Researcher: The surface this binder covers is a set of strands and adjoining loops on a glyoxalase/bleomycin resistance/dioxygenase family protein from Mycobacteriaceae.

The target sequence is: MVLYVPTALLDATAAFYAALLDVEPVTEKHSGGPMHYSVSSGLTGLTIECYPAGDRPATRTRLSFRGTTVRETVARLIAVDVEVKQTGKYRWEALDPAGNTVVLGGSTSYDRLTAPSGLTWADGHPPTRK

The starting design, a 74-residue minibinder, is: GIPFPFNINPEAIAPDIPLEVEQEYPDGSRARAVRDAKRDPDSDGSYYVDVVFIRTDANGRVLERVTERVRIRR

Co-folded model of the target and the binder:
Amino acid sequence: MVLYVPTALLDATAAFYAALLDVEPVTEKHSGGPMHYSVSSGLTGLTIECYPAGDRPATRTRLSFRGTTVRETVARLIAVDVEVKQTGKYRWEALDPAGNTVVLGGSTSYDRLTAPSGLTWADGHPPTRK
Amino acid sequence: GIPFPFNINPEAIAPDIPLEVEQEYPDGSRARAVRDAKRDPDSDGSYYVDVVFIRTDANGRVLERVTERVRIRR
Repeated sequence: MVLYVPTALLDATAAFYAALLDVEPVTEKHSGGPMHYSVSSGLTGLTIECYPAGDRPATRTRLSFRGTTVRETVARLIAVDVEVKQTGKYRWEALDPAGNTVVLGGSTSYDRLTAPSGLTWADGHPPTRK
Repeated sequence: GIPFPFNINPEAIAPDIPLEVEQEYPDGSRARAVRDAKRDPDSDGSYYVDVVFIRTDANGRVLERVTERVRIRR
């Protein structure tokens, strides 16, 4: 996942996602690209990259993360002085330093929703493609 | 088609932790990546991991769904 961030906020934004994913950020440079941060969770397999926006519009988005570890993530953000607002029984919101909304949802509310007919990922097969 | 914005390594995944991440764009469209919990391994210790990528419009209509399946061998 790539976020384009104002250069002045690049370090702080990378630190935010490093805390969110409980990892250390890594500085990278791909061939022909600018210096950027990579934040890779070995636990979840998710990688978030923070790039300087330069002349392009900075990313303005809403990110949602759901999983069984969401409460640990909220606690970790609070421990580093991030303001985390509870917006529901199993839902929290924060702002990253660049002003993007980050939503944290518990697995009991969203991650394992089954259709009323009991649709789940049986045998590792997702629902039929359209 | 527009590429999905996610970089997810299925082999680095803790087997019992589900993952869902979603990015909502200013036009209200969404891109989502979903991994369910690991299935019980086969008799040889191997198992499958599925990551489903879903793009929806602002009204929640599914525009695209792609499944990437990886067999993890042990």

How do they meet?

Modeller: Largely backbone to backbone. The binder's first strand hydrogen-bonds to target G45 and T47, and its second to target R62, S64 and R66. The loop between them lies against target L43. Each effect I describe comes from assessing a modelled interface, so structures and outcomes alike are computed, not measured.

Researcher: With the starting design as the reference, what about D to H at position 16 and E to G at position 20?

Modeller: Predicted affinity decreases, and the variant has no reliable placement. Binder D16 has no steady contact, but E20 forms a backbone hydrogen bond and a salt bridge with target R66. Glycine removes the charge and may loosen the strand.

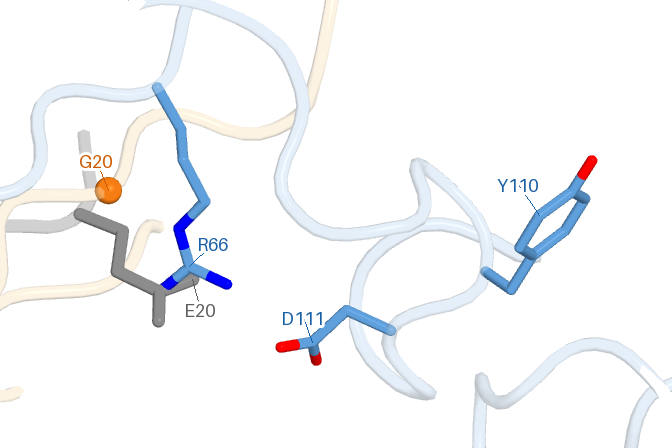
E to G at position 20 near target R66, Y110 and D111, with the old side chain gray, the new one orange and target residues blue. Dashes in these pictures mark polar contacts in a single prediction; some don't hold up in repeat predictions, and the text doesn't count them.

Researcher: And E to P at position 20 with V to I at position 34?

Modeller: This scores below the reference, and its position is uncertain. Proline has neither a charge nor a backbone NH to offer target R66. Binder V34 has no steady contact to lose, so I suspect the proline.

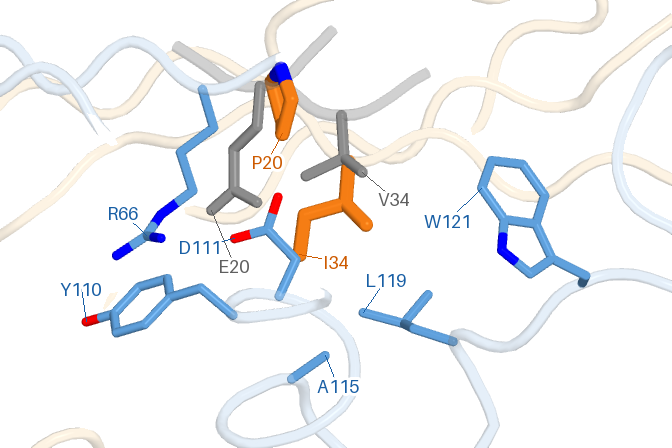
E to P at position 20 and V to I at position 34, with target R66, Y110 and W121.

Researcher: What about E to D at position 22 and A to R at position 37?

Modeller: They are predicted to impair binding, leaving no dependable arrangement. Binder E22 pairs with the backbone of target S64, while A37 has no steady contact. Aspartate keeps the charge but favors strands less, which could weaken that pairing.

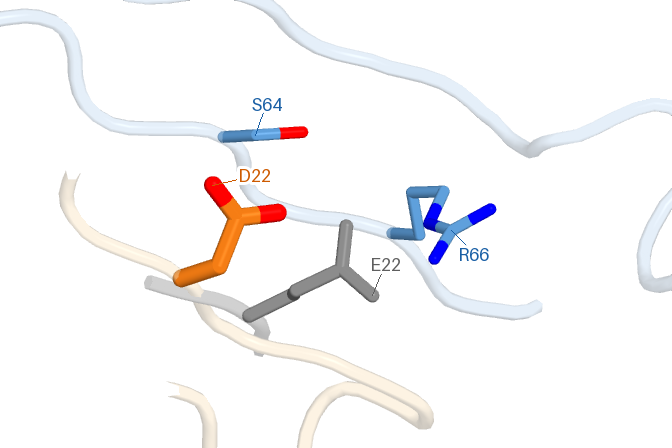
E to D at position 22, with target S64 and R66.

Researcher: Take I to R at position 13 and A to V at position 33.

Modeller: The variant is predicted to bind worse and has no clear placement. Binder I13 only grazes target G42 and L43, and A33 makes no lasting contact. A long, charged arginine may fit poorly beside that loop.

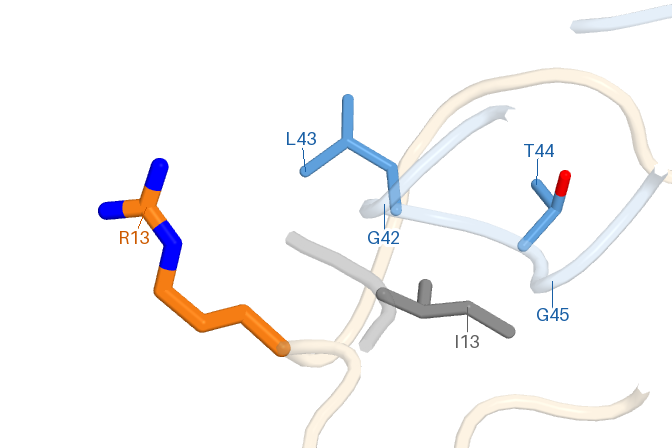
I to R at position 13, beside target G42, L43, T44 and G45.

Researcher: How about V to L at position 34 and R to S at position 39?

Modeller: These swaps are predicted to destabilize the complex, and its geometry becomes uncertain. Binder R39 rests against target W121, which a short serine would struggle to reach. The leucine's share is unknown.

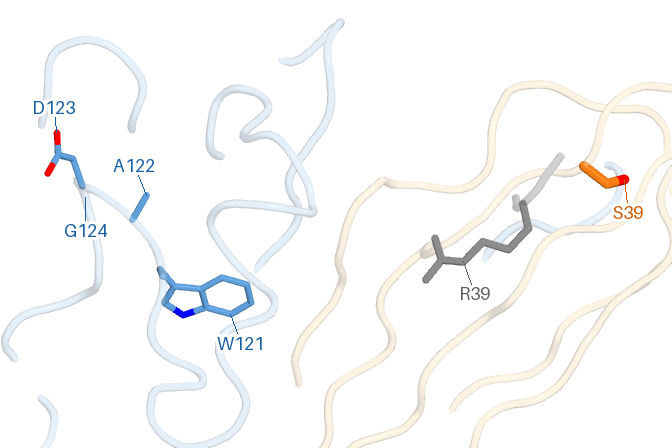
R to S at position 39, near target W121 and D123.

Researcher: What do I to V at position 13 and R to V at position 35 do?

Modeller: Predicted affinity increases greatly, making this the reference. Binder V13 now sits against target T44. V35 gives up arginine's hydrogen bond to the T44 backbone and only brushes target T44 and Y110. The binder shifts: A12 bonds to the backbone of target G45, P18 meets target T108 and L19 meets target L46, while contacts with target T61 are lost. Smaller side chains may allow closer seating, though neither swap is isolated.

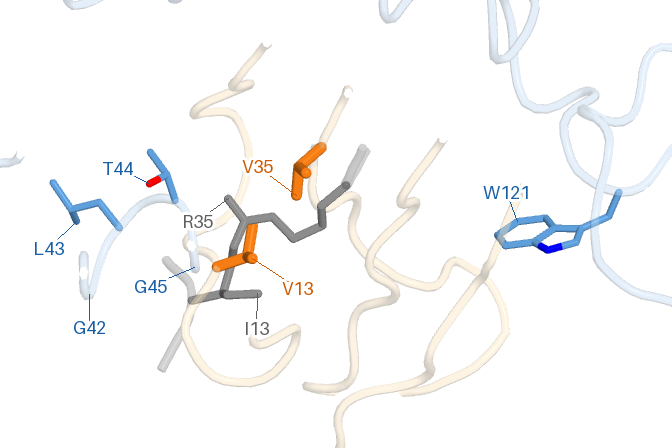
I to V at position 13 and R to V at position 35, with target L43, T44 and G45.

Researcher: And Y to F at position 25 with K to A at position 38?

Modeller: That scores far below the reference. Position 25 has no steady contact either way, but binder K38 lies against target Y110 and alanine does not. The binder moves and loses its recent gains at target G45, L46 and T108, so the lysine may help hold it in place.

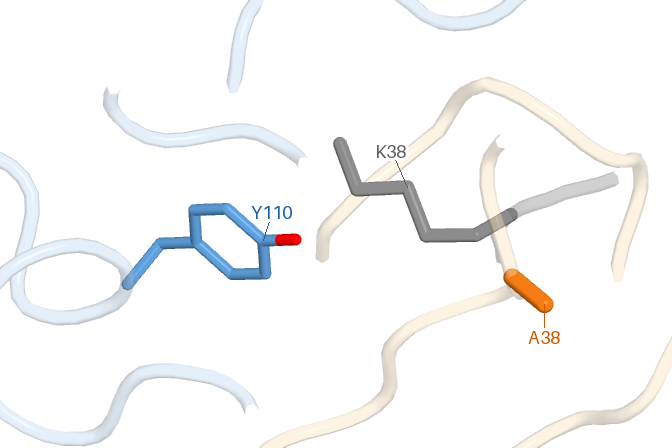
K to A at position 38, beside target Y110.

Researcher: What about N to M at position 7 and F to Y at position 53?

Modeller: They are predicted to stabilize the complex, and both carry forward. Binder M7 keeps asparagine's backbone bond and contact with target T47, and its longer, flexible side chain also reaches target M1 and E49. Binder E24 regains its bond to target T61. Position 53 stays off the interface, so methionine is the likelier contributor.

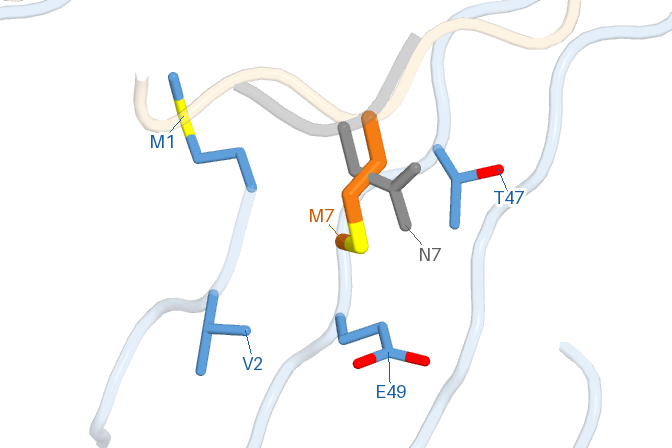
N to M at position 7, with target M1, T47 and E49.

Researcher: Consider E to D at position 22 with K to Y at position 38.

Modeller: This is predicted to bind much worse. Binder D22 loses the backbone bond to target S64 and merely skims target R62 and L63. Binder Y38 contacts target W121, whereas lysine contacts Y110, and the binder shifts. Both positions also feature in earlier setbacks, so either could matter.

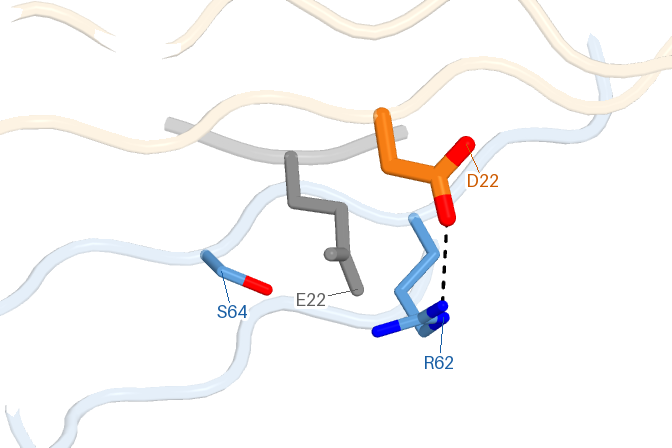
E to D at position 22, with target R62 and S64.

Researcher: And M to D at position 7 with P to E at position 18?

Modeller: Predicted affinity is about unchanged, so the reference stands. Binder D7 keeps the backbone bond to target T47 but loses target M1 and puts a negative charge near target E49. As the binder shifts, its E18 gains backbone hydrogen bonds with target T68. A loss and a gain may be cancelling.

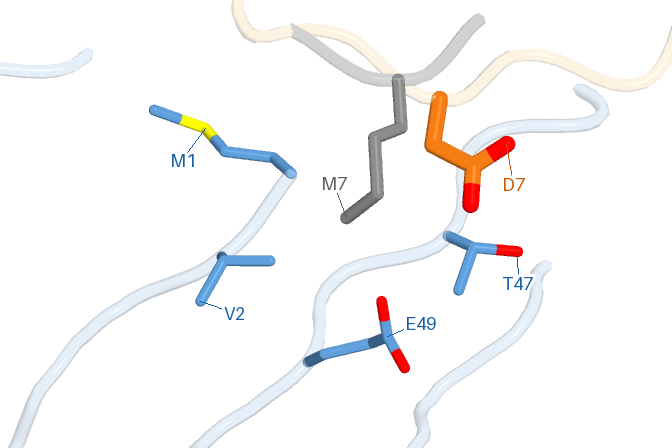
M to D at position 7, with target M1, T47 and E49.

Researcher: What about F to L at position 6 and M to P at position 7?

Modeller: Predicted affinity decreases sharply, with no trustworthy placement. Binder F6 and M7 both touch target M1, and M7 pairs with the backbone of target T47. Proline probably disrupts that pairing, which asparagine, methionine and aspartate all preserve.

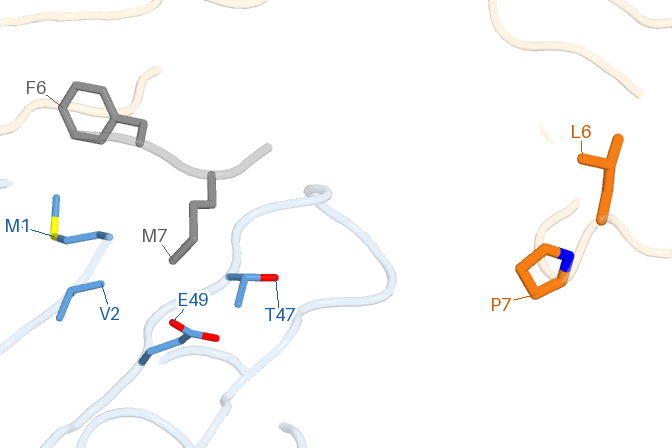
F to L at position 6 and M to P at position 7, laid onto the reference's pose, with target M1, T47 and E49.

Researcher: How do D to S at position 50 and R to W at position 65 fare?

Modeller: They score below the reference. Binder S50 keeps aspartate's hydrogen bond to target Y110 but loses contact with target T114. Binder W65 trades arginine's hydrogen bond to the target L113 backbone for contact along L113 to P116. Meanwhile binder M7 loses its packing against target M1, T47 and E49, which may outweigh the added surface.

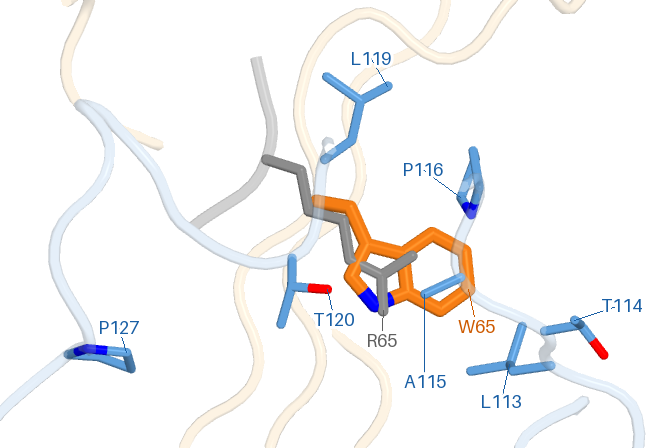
R to W at position 65, with target L113, T114, A115 and P116.

Researcher: And F to Y at position 4 with E to N at position 20?

Modeller: The pair is predicted to impair binding severely, and the docking is uncertain. Binder F4 has no steady contact, while E20 here bonds to target R66 and S109 and touches T108. Shorter, neutral asparagine may be unable to span those partners.

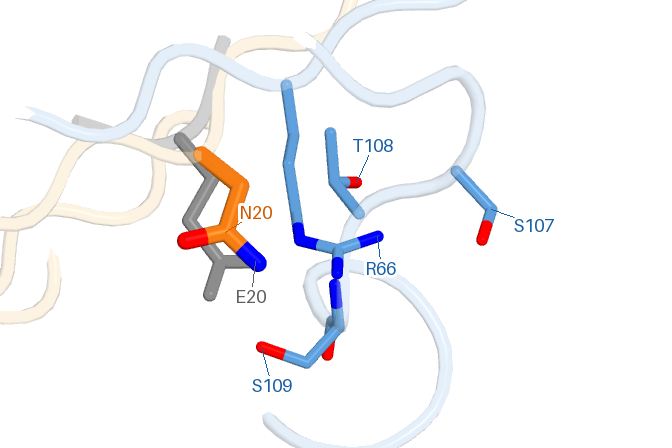
E to N at position 20, laid onto the reference's pose, with target R66, T108 and S109.

Researcher: What about F to Y at position 6 and E to H at position 24?

Modeller: This scores far below the reference and has no settled position. Binder E24 bonds to target T61 and R62, including a salt bridge with R62 that histidine cannot replace. Tyrosine also adds a polar hydroxyl to the ring that meets target M1.

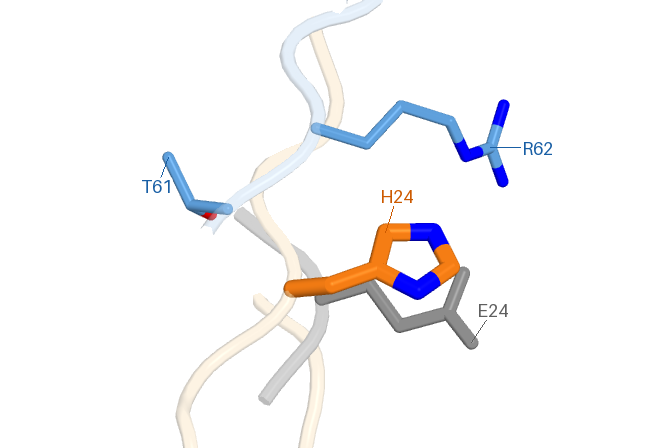
E to H at position 24, with target T61 and R62.

Researcher: Take E to L at position 22 and E to K at position 24.

Modeller: They are predicted to destabilize the complex greatly, leaving its arrangement unresolved. The strand pairing with target S64 and R62 loses both these negative charges, and lysine would be expected to repel R62.

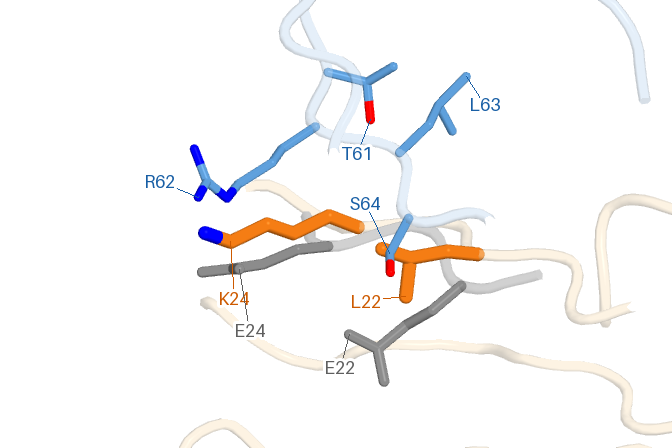
E to L at position 22 and E to K at position 24, laid onto the reference's pose, with target T61, R62 and S64.

Researcher: And V to I at position 62 with R to Y at position 65?

Modeller: The variant is predicted to bind far worse. Binder position 62 has no steady contact either way. Binder Y65 touches target P116 but, like tryptophan, loses the hydrogen bond to target L113, hinting that this bond matters. Binder A12 and D50 also lose contacts with target G45 and T114, respectively.

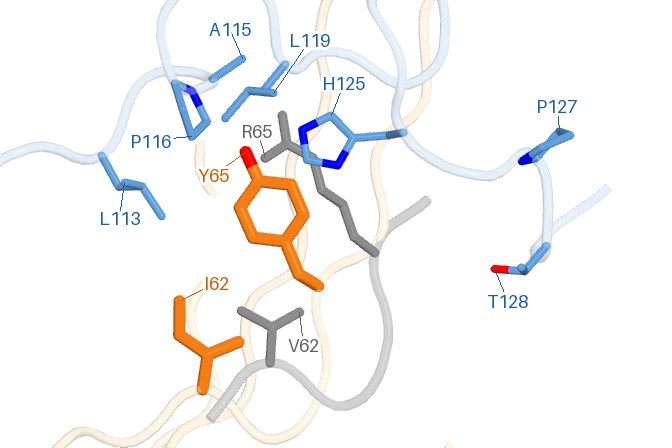
V to I at position 62 and R to Y at position 65, with target L113, A115 and P116.

Researcher: What about P to I at position 18 and L to N at position 19?

Modeller: These are predicted to improve binding, giving a new reference. Binder I18 forms backbone hydrogen bonds with target T68 and lies against target Y110. Glutamate gains the T68 bonds too, so freeing the backbone from proline probably enables them. Binder N19 keeps target T44, gives up L46, touches G67 and hydrogen-bonds to T69. The binder shifts, losing A12's bond to target G45. The swaps' separate contributions are unknown.

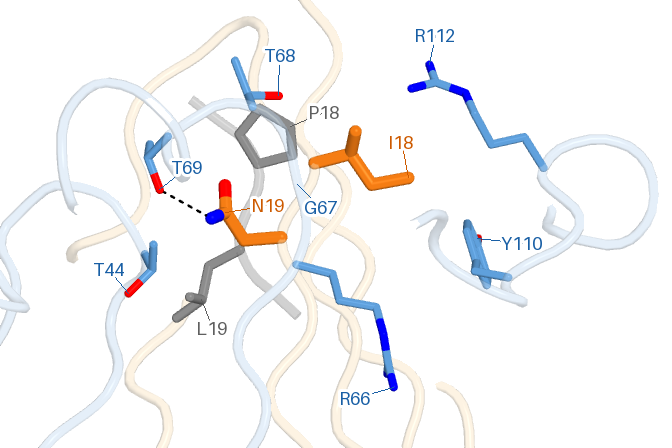
P to I at position 18 and L to N at position 19, with target T44, T68, T69 and Y110.

Researcher: How about E to V at position 24 and D to Y at position 40?

Modeller: Predicted affinity decreases steeply, and no placement is convincing. Binder D40 has no steady contact. Valine suits strands but cannot form E24's salt bridge with target R62, again pointing to the charge.

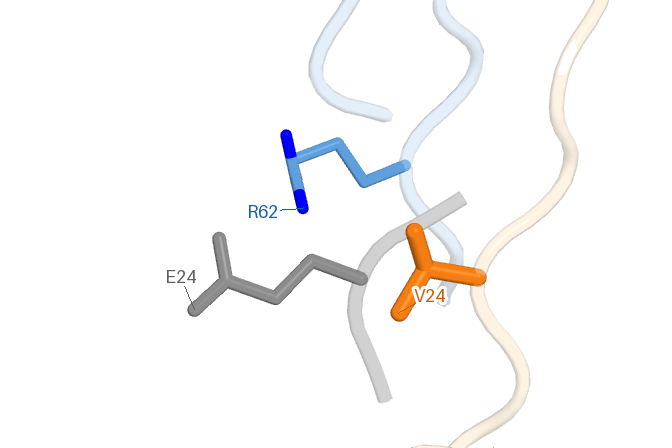
E to V at position 24, beside target R62.

Researcher: And E to R at position 20 with E to Q at position 22?

Modeller: That scores far below the reference, with the binder's position in doubt. In the reference both glutamates form salt bridges with target R66. Glutamine is neutral, and arginine would likely repel it.

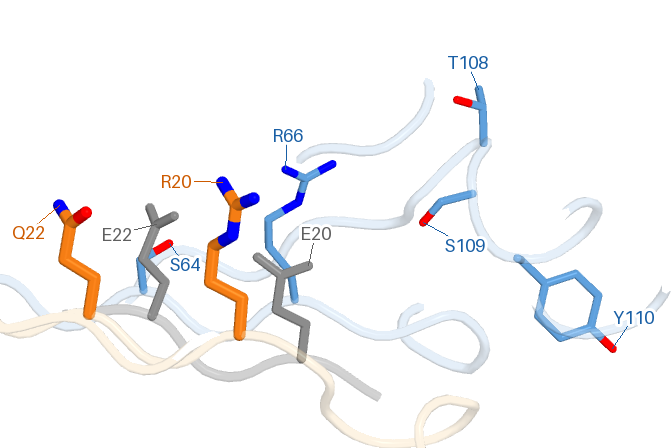
E to R at position 20 and E to Q at position 22, with target S64, R66 and T108.

Researcher: Which design is best overall?

Modeller: The one carrying M7, V13, I18, N19, V35 and Y53. It is predicted to bind far better than the start, with a confidently modelled interface.

Its sequence is: GIPFPFMINPEAVAPDIINEVEQEYPDGSRARAVVDAKRDPDSDGSYYVDVVYIRTDANGRVLERVTERVRIRR

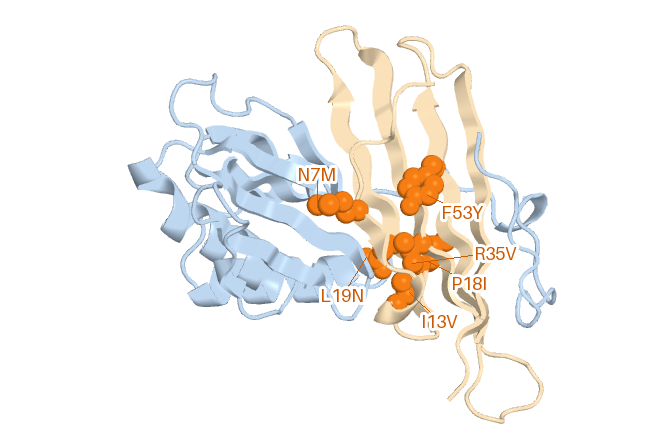
The whole final complex, with the target pale blue, the binder pale orange and side chains that differ from the start as orange spheres.

Researcher: What does this target want from a binder?

Modeller: The predictions favor two strands paired with the target's backbone: binder positions 7 and 9 with target T47 and G45, and positions 18, 20, 22 and 24 with target T68, R66, S64 and R62. They favor glutamates at 20, 22 and 24, facing the arginines; every variant replacing one scores lower.

Around that core, they favor binder F6 and M7 against target M1, compact valines at 13 and 35 near target T44, isoleucine at 18 against target Y110, and a polar asparagine at 19 for target T69. Because the swaps come in pairs, each preference is an inference. The predictions argue against proline at 7 or 20, positive charges facing the target's arginines, replacing binder K38, and aromatic rings in place of binder R65.